# Designing an antibody against a DUF1659 protein

The target was a DUF1659 domain-containing protein from Peptococcus simiae. Its binding site spanned arginine-rich strands (K6–R11 and I26–F31), a loop (A32–A38) and a largely nonpolar helical face (Q42–L53).

Target sequence: MALTLKSKRLRVAMNVGEDAKGKKRIRSRSFANINFDANESQLHSACTAVASLLTGSPDEFSLVTENVLTAG

Starting antibody Fv: VH: QVQLQESGPGLVKPSQTLSLTCTVSGYSITSGYMWNWIRQHPGKGLEWIGYINDDGDTDYNPSLKSRVTISRDTSKNQFSLKLSSVTAADTAVYYCARLEGYEAYWGQGTLVTVSS VL: DVVMTQSPLSLPVTLGQPASISCRSSQSLVINGALSFLEWFQQRPGQSPRLLIYGISNRASGVPDRFSGSGSGTDFTLKISRVEAEDVGVYYCYQGLLEPQTFGQGTKLEIK

Co-folded model of the target and the binder:
């Protein structure tokens, strides 16, 4: 069995305040312009840099991948 | 494959509300990405109107924000644009699109004419 | 707002010759040299836009290798090494990092 990478993106979630009920409001942005050779430390540093350009304060950074499972 | 298709009236009278719906197939609008509305005035370039993202949060072009609402119906996998108080200046081809990353998907576009 | 300025706005080209389109952004679109947020779209007559280049220099799926992108922080270039008849249309640069998302004015490529 093998995983074949189908897509890869960074997700930068920003806290942008609260909704009408006082619940934390999260605005997320996704970026697929990743150098595939970048390691996790480089990806985290890039997320930090991107977050500094966005409205709000950082809530969560994630690497999102989609893979096809094949009989490989 | 992901496909987007705009629908709605092609003719709207001044001062009324323009209402368009984008039907998405091949991907759930709650599973990722920002789902955009973009327009193109006759003979002119592209103008971003706003988006609704997979969490249901919205953001709008400040130039239009007072008149724009973007919403979704997740049971039909659709998202919609309402633009209130339209004038002839709102005549344009309206596109829905997913623009993030290495793949972009655009609807075919629908012309909306604002005329008496 | 990030202003995206394209030049030229009209580009007549002889078939088989190279073409070059410039885009300048009012703010940097490159993050730490690792992420690049400049895309090029092509709109053929009567069609919806399609993605040509993402992240400054990466060709989208199905885009011929005669298309290439390059650039740095605020200055970007789309090149077509040998223009073909199917390349007629309007080319837009685009940034989606900073709000509001913005497009260049478009460059109309025509065969002369």
């Amino acid at each position: 069995m093998a995983l074949t990478l189908k897509s890869k993106r960074l997700r930068v979630a920003m806290n942008v305040g609260e909704d009408a009920k006082g619940k934390k409001r999260i605005r997320s942005r996704s970026f697929a312009n990743i150098n595939f050779d970048a390691n996790e430390s480089q990806l985290h540093s890039a997320c930090t840099a991107v977050a500094s350009l966005l409205t709000g304060s950082p809530d969560e950074f994630s690497l999102v991948t989609e893979n096809v499972l094949t009989a490989g | 494959q992901v496909q987007l298709q705009e629908s709605g009236p092609g003719l709207v009278k001044p001062s009324q509300t323009l209402s368009l719906t984008c039907t998405v197939s091949g991907y759930s609008i709650t599973s990722g990405y920002m789902w955009n509305w973009i327009r193109q005035h006759p003979g002119k370039g592209l103008e971003w109107i706003g988006y609704i993202n997979d969490d249901g949060d919205t953001d709008y072009n400040p130039s239009l924000k007072s008149r724009v609402t973007i919403s979704r119906d997740t049971s039909k996998n659709q998202f919609s644009l309402k633009l209130s108080s339209v004038t002839a200046a709102d005549t344009a081809v309206y596109y829905c699109a997913r623009l993030e990353g290495y793949e972009a998907y655009w609807g075919q576009g629908t012309l909306v004419t604002v005329s008496s | 707002d990030v202003v995206m300025t394209q030049s030229p706005l009209s580009l007549p080209v002889t078939l088989g010759q190279p073409a070059s389109i410039s885009c300048r952004s009012s703010q940097s679109l490159v993050i730490n040299g690792a992420l690049s947020f400049l895309e090029w779209f092509q709109q053929r007559p009567g069609q919806s836009p399609r993605l040509l280049i993402y992240g400054i220099s990466n060709r989208a799926s199905g885009v011929p290798d005669r298309f290439s992108g390059s650039g740095s922080g605020t200055d970007f270039t789309l090149k077509i090494s040998r223009v073909e008849a199917e390349d007629v249309g309007v080319y837009y640069c685009y940034q989606g990092l900073l709000e509001p998302q913005t497009f260049g004015q478009g460059t109309k490529l025509e065969i002369k």

Residues are numbered sequentially along each chain. All structures and binding effects described here were predicted by computation, and none was measured. Each trial altered the template, meaning the best design so far.

## The target's strands and the adjoining loop

Trial 1 made heavy-chain Y51F/D57E in CDR-H2. Y51 had grazed target R27 and R29, while D57 formed salt bridges with target R25 and R27. The design scored level with the template. F51 made no lasting contact, and E57 kept the R25 bridge but only rested against R27, which also lost its bridge to heavy-chain D59. Those R27 bridges seemed dispensable.

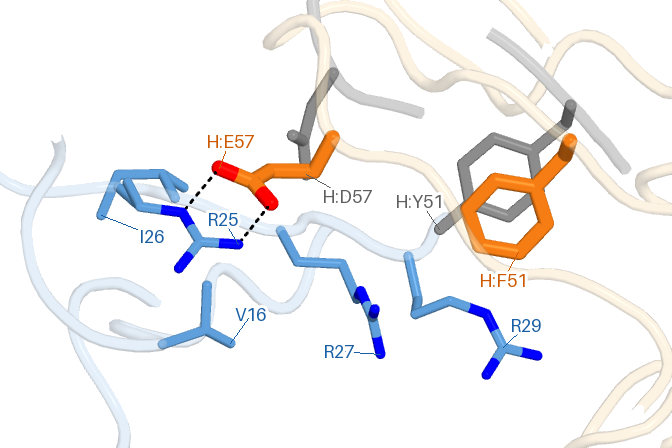
Heavy-chain Y51F/D57E near target R25, R27 and R29, with old side chains gray, new ones orange and target residues blue. In every panel, a dashed line is a polar contact in that particular model; the text counts only contacts that most of the models share.

Trial 2 combined heavy-chain Y33N/T58V with light-chain S36Y. Y33 had lain against target R9, while T58 and S36 used their backbones to hydrogen-bond to target R27 and N33, respectively. The score was essentially unchanged. N33 of the heavy chain bonded to the target S28 backbone, V58 kept its backbone bond, and Y36 also reached target N35. Losing the bridge from heavy-chain D55 to target R11 may have offset these gains.

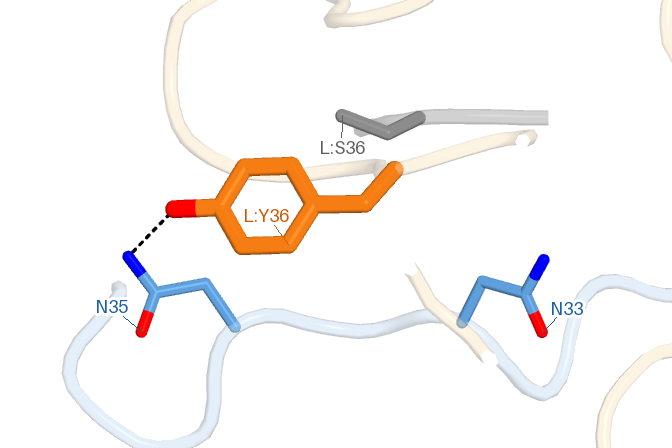
Light-chain S36Y beside target N33 and N35.

Trial 3 paired heavy-chain D57E with light-chain L35V in CDR-L1. D57 had bridged target R25 and R27, and L35 had nestled against target L10, I34 and A46. This design tied with the template. E57 again bridged only R25, while the smaller V35 met target F31, perhaps trading one nonpolar contact for another.

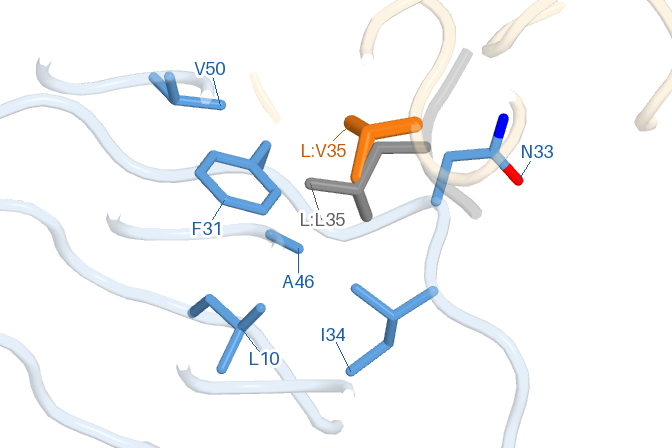
Light-chain L35V among target L10, F31, I34 and A46.

Trial 4 lengthened an acid that bridged target R11, through heavy-chain D55E. It scored about the same. E55 kept the bridge, as might be expected opposite a long, flexible arginine, although heavy-chain D59 lost its bridge to target R27.

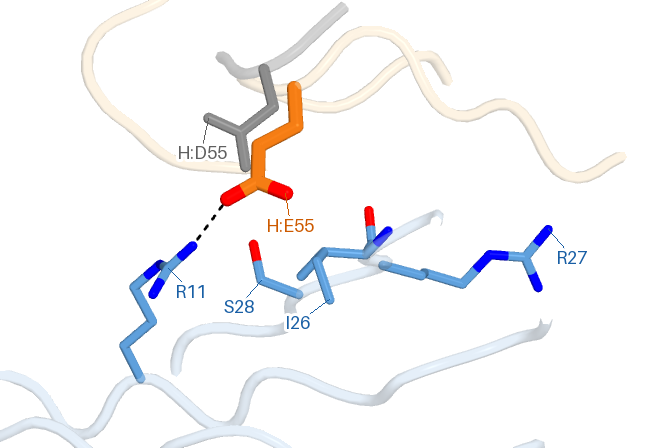
Heavy-chain D55E near target R11 and S28.

Trial 5 joined heavy-chain Y102R in CDR-H3 to light-chain L35V. Y102 had touched target S7 and A32, and L35 target L10, I34 and A46. The result was again level. R102 hydrogen-bonded to the target K6 backbone and leaned on target F36, while V35 kept only I34. The new contacts may have merely replaced the old.

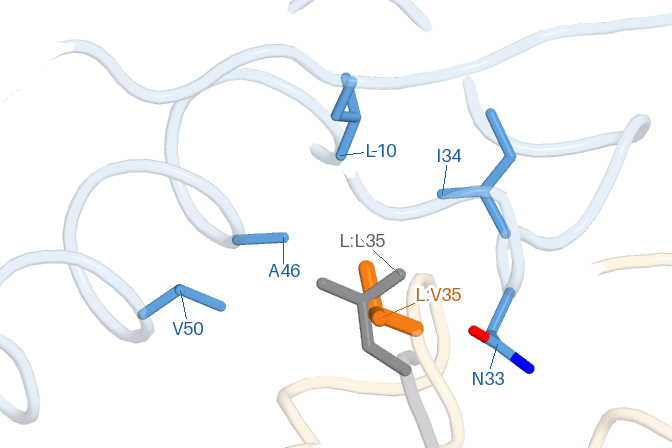
Light-chain L35V with target L10, I34 and A46.

Trial 6 made heavy-chain S31G/Y51F. S31, in CDR-H1, had brushed target R9, and Y51 target R27 and R29. The pair scored neither above nor below the template. The G31 backbone bonded to R9, and F51 remained peripheral, suggesting that the tyrosine hydroxyl contributed little.

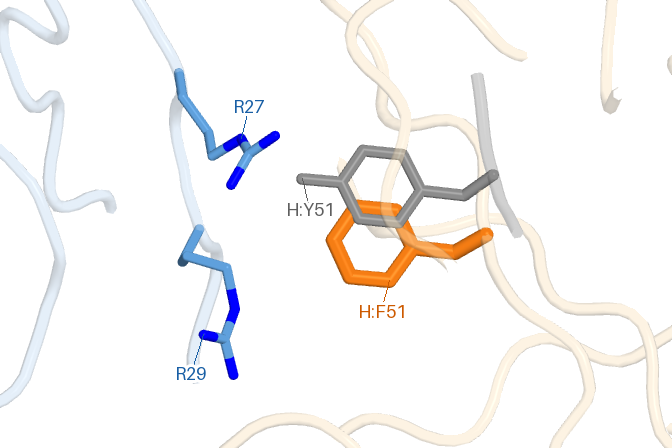
Heavy-chain Y51F near target R27 and R29.

## CDR-H1, the CDR3 loops and their neighbors

Trial 7 introduced heavy-chain G101N, where glycine had only skimmed target A32. The score stayed level. N101 hydrogen-bonded with target A32 and N33, but light-chain S36 lost its bond to N33 and light-chain F37 left target V50. One chain's gain was apparently the other's loss, and the starting design remained the template.

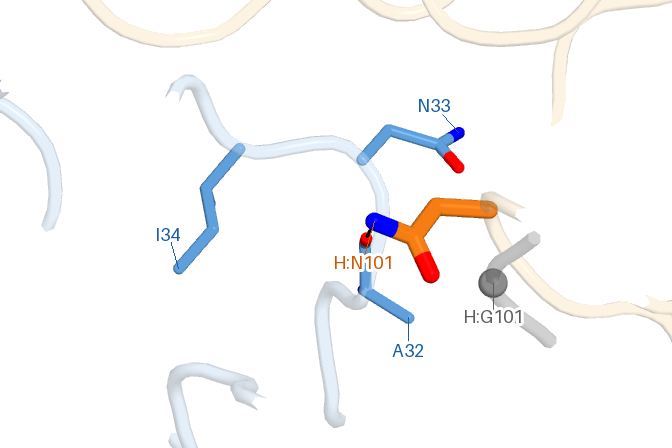
Heavy-chain G101N beside target A32, N33 and I34.

Trial 8 combined heavy-chain G32I/T58R with light-chain L97V in CDR-L3. G32 had grazed target R9, and the T58 backbone bonded to target R27. L97 had touched target F31 and bonded through its backbone to target R29. The design scored below the template and was dropped. Contacts hardly changed and did not explain the decline, though placing R58 near a basic strand could have been costly.

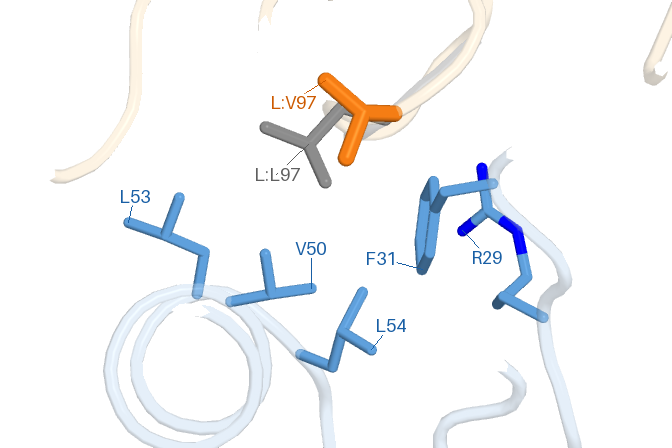
Light-chain L97V near target R29, F31, V50 and L53.

Trial 9 made heavy-chain M34E/E100G with light-chain L98Q. M34 had rested against target R29, E100 had brushed target S30, and L98 had covered target L53. Scoring above the template, this design replaced it. E34 stayed against R29 while adding a salt bridge to it and a hydrogen bond to the S30 backbone. G100 bonded backbone to backbone with target A32. Q98 withdrew from L53, which light-chain L97 now contacted. Charge pairing and a closer backbone approach plausibly helped, but no change was tested alone.

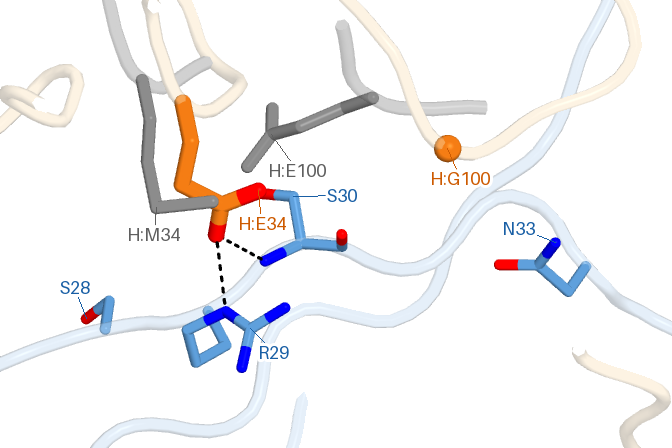
Heavy-chain M34E/E100G near target S28, R29, S30 and N33.

Trial 10 made heavy-chain E34D/N53T. E34 had engaged target R29 and S30, and N53 had hydrogen-bonded to the target S28 backbone. The pair scored below the new template. D34 kept only the salt bridge, T53 lost the S28 bond, and heavy-chain G100 let go of target A32. Charge alone seemed insufficient, as these shorter side chains probably could not reach the strand's backbone.

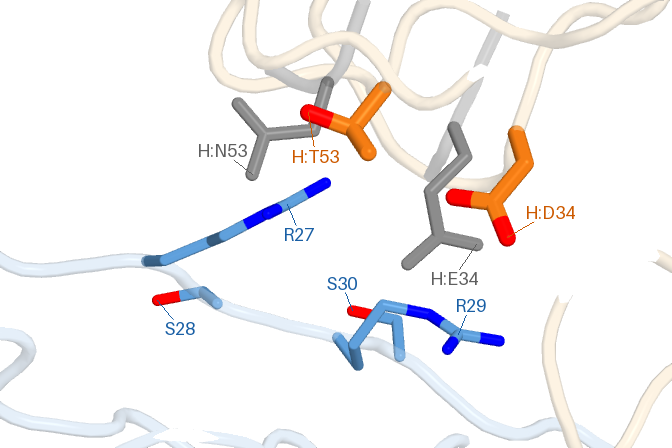
Heavy-chain E34D/N53T along target R27 to S30.

Trial 11 paired heavy-chain Y33F with light-chain L97H. Y33 had lain against target R9, while L97 touched target V50 and L53 and bonded through its backbone to target R29. The score fell below the template's. F33 kept R9 and added target S30 and A32, but H97 lost the backbone bond and made only glancing contacts. A polar ring may have suited this nonpolar patch poorly, although Y33F could have contributed.

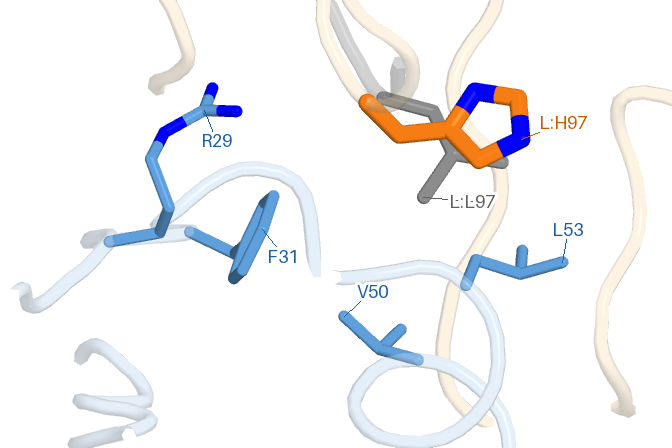
Light-chain L97H near target R29, F31, V50 and L53.

Trial 12 introduced heavy-chain G101D/Y102D. G101 had skimmed target A32 and N33, and Y102 had touched target S7. This design scored below the template. Both aspartates bridged target R9, but heavy-chain S31 and Y33 lost that arginine, and heavy-chain N53 lost target S28. The new salt bridges seemed to compete with an existing network.

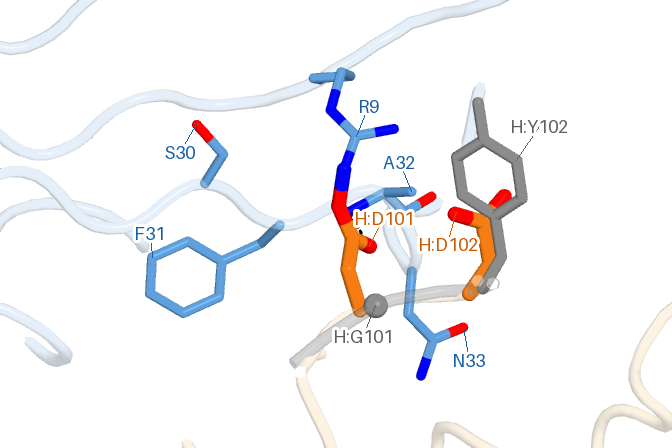
Heavy-chain G101D/Y102D near target R9 and S30 to N33, with the old binder laid onto the new pose.

Trial 13 made heavy-chain E34F/G100D, replacing the glutamate that held target R29 and S30 and the glycine bonded to target A32. It scored far below the template. The complex could not be placed reliably, so no new contacts could be read. Losing the charge pair while crowding a close backbone approach was a possible cause.

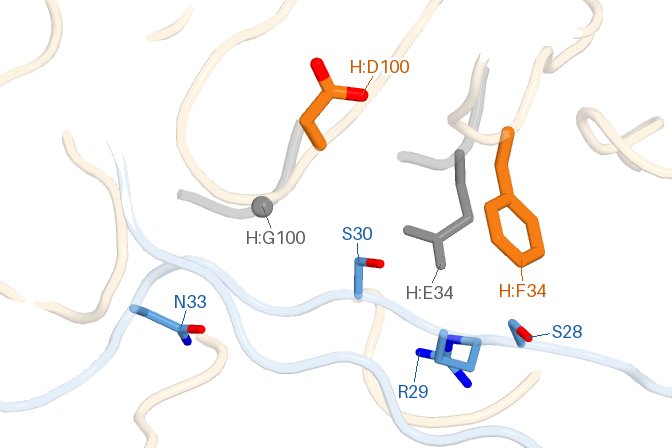
Heavy-chain E34F/G100D with target S28, R29, S30 and N33.

## The light-chain loops and the heavy-chain rim

Trial 14 made light-chain L35I alone, where leucine had met target L10, I34 and A46. It scored above the template and was carried forward. I35 lay against target F31, N33 and I34, while light-chain N32 gained target A46 and light-chain Y54 gained target N33. Valine, also branched near the backbone, had given no gain in its earlier combinations, so the fit may have needed both isoleucine's shape and its size.

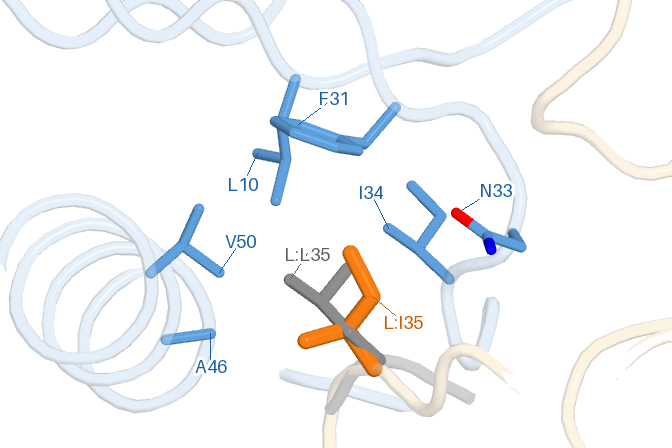
Light-chain L35I among target L10, F31, N33, I34 and A46.

Trial 15 combined heavy-chain Y33L with light-chain A34S/L97F. Y33 had engaged target R9 and S30. A34 had touched target Q42 and bonded to the target N35 backbone, while L97 contacted target R29, F31 and L53. The design scored far below the template. L33 lost R9 and the hydrogen bond to S30, S34 disengaged, and heavy-chain E34 lost its S30 bond. F97 kept its contacts and added target V50. Lost hydrogen bonds probably outweighed the extra nonpolar contact, though the blame could not be assigned to one change.

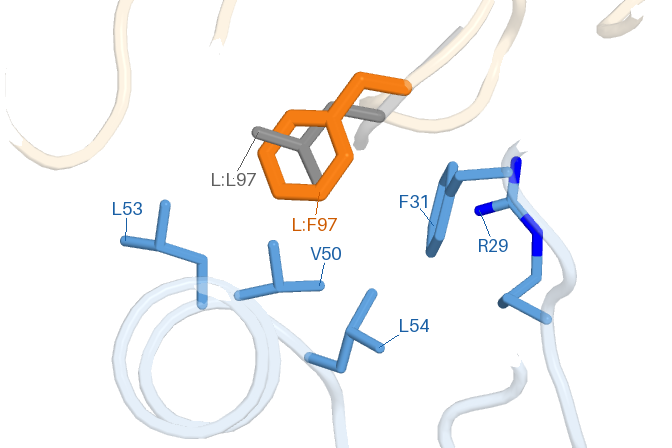
Light-chain L97F near target R29, F31, V50 and L53.

Trial 16 paired heavy-chain D55E with light-chain G33P. D55 had bridged target R11 and hydrogen-bonded to target S28, and the G33 backbone had bonded to target N35. The pair scored above the template and succeeded it. E55 preserved both interactions, while P33 only grazed N35. Nearby, light-chain N32, I35 and S36 gained contacts with target S45, A46 and N33, respectively. Proline may have stiffened CDR-L1 in a useful shape, since D55E alone had been neutral, albeit on an earlier template.

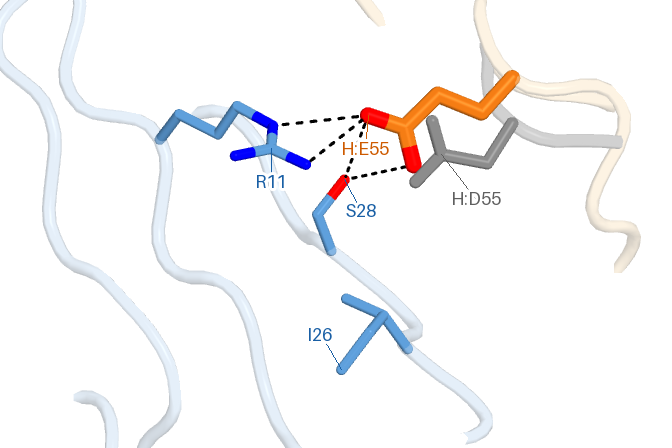
Heavy-chain D55E near target R11, I26 and S28.

Trial 17 made light-chain L38G/Q101N. L38 had no lasting target contact, and Q101 had only brushed target R29. The design scored above the template and was kept. Neither new residue held a contact, but heavy-chain Y27 regained a hydrogen bond to target R9 and light-chain A34 met target Q42. The effect was presumably indirect, perhaps through loop positioning.

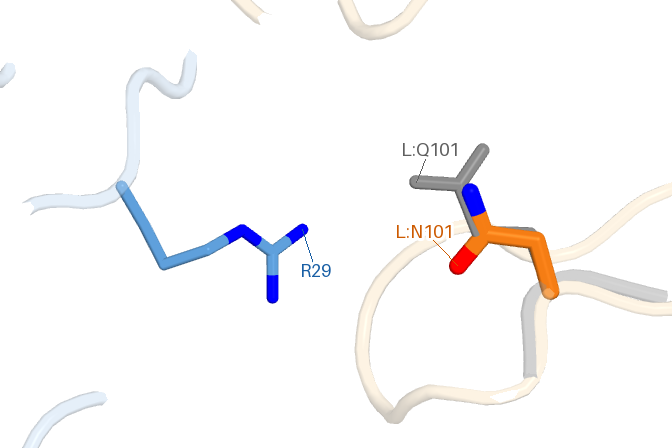
Light-chain Q101N near target R29.

## The whole interface

The design from trial 17 was the best overall, scoring far above the start with a confidently predicted interface. It carried heavy-chain M34E/D55E/E100G and light-chain G33P/L35I/L38G/L98Q/Q101N.

Final design: VH: QVQLQESGPGLVKPSQTLSLTCTVSGYSITSGYEWNWIRQHPGKGLEWIGYINDEGDTDYNPSLKSRVTISRDTSKNQFSLKLSSVTAADTAVYYCARLGGYEAYWGQGTLVTVSS VL: DVVMTQSPLSLPVTLGQPASISCRSSQSLVINPAISFGEWFQQRPGQSPRLLIYGISNRASGVPDRFSGSGSGTDFTLKISRVEAEDVGVYYCYQGLQEPNTFGQGTKLEIK

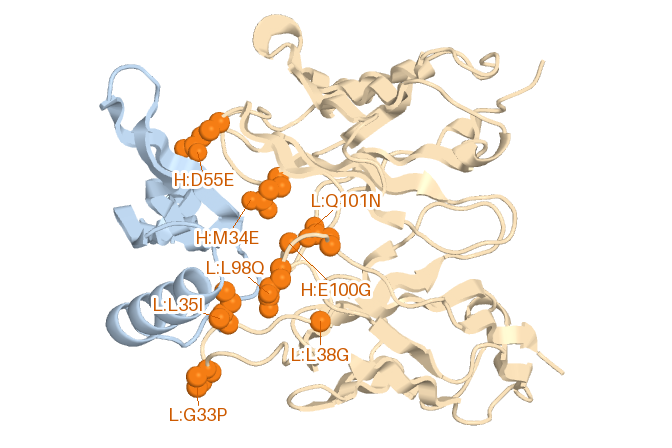
The final complex, with the target pale blue, the binder pale orange and side chains that differ from the start as orange spheres.

Along the target's strands, the predictions favored well-placed acids and hydrogen bonds to the backbone. Heavy-chain E34 and light-chain E99 paired with target R29, and either acid at heavy-chain 55 served target R11. Heavy-chain E34 and N53 reached the backbone of target S30 and S28, while heavy-chain G100 lay close to target A32. Heavy-chain Y27, S31 and Y33 attended to target R9.

Across target F31, I34 and the helix, the predictions favored nonpolar side chains of the right shape: light-chain I31, I35, F37 and L97, with isoleucine at 35 the only gain traced to a single change. Light-chain A34, S36 and E39 secured the target's loop with hydrogen bonds, and the design with proline at light-chain 33 was preferred.

The predictions argued against shortening heavy-chain E34 and N53 together, replacing heavy-chain E34 and G100 with larger residues, or crowding target R9 with acids from CDR-H3. Every design that replaced light-chain L97 also scored lower, though always alongside other changes. New contacts were a poor guide on their own when they came at the cost of existing ones.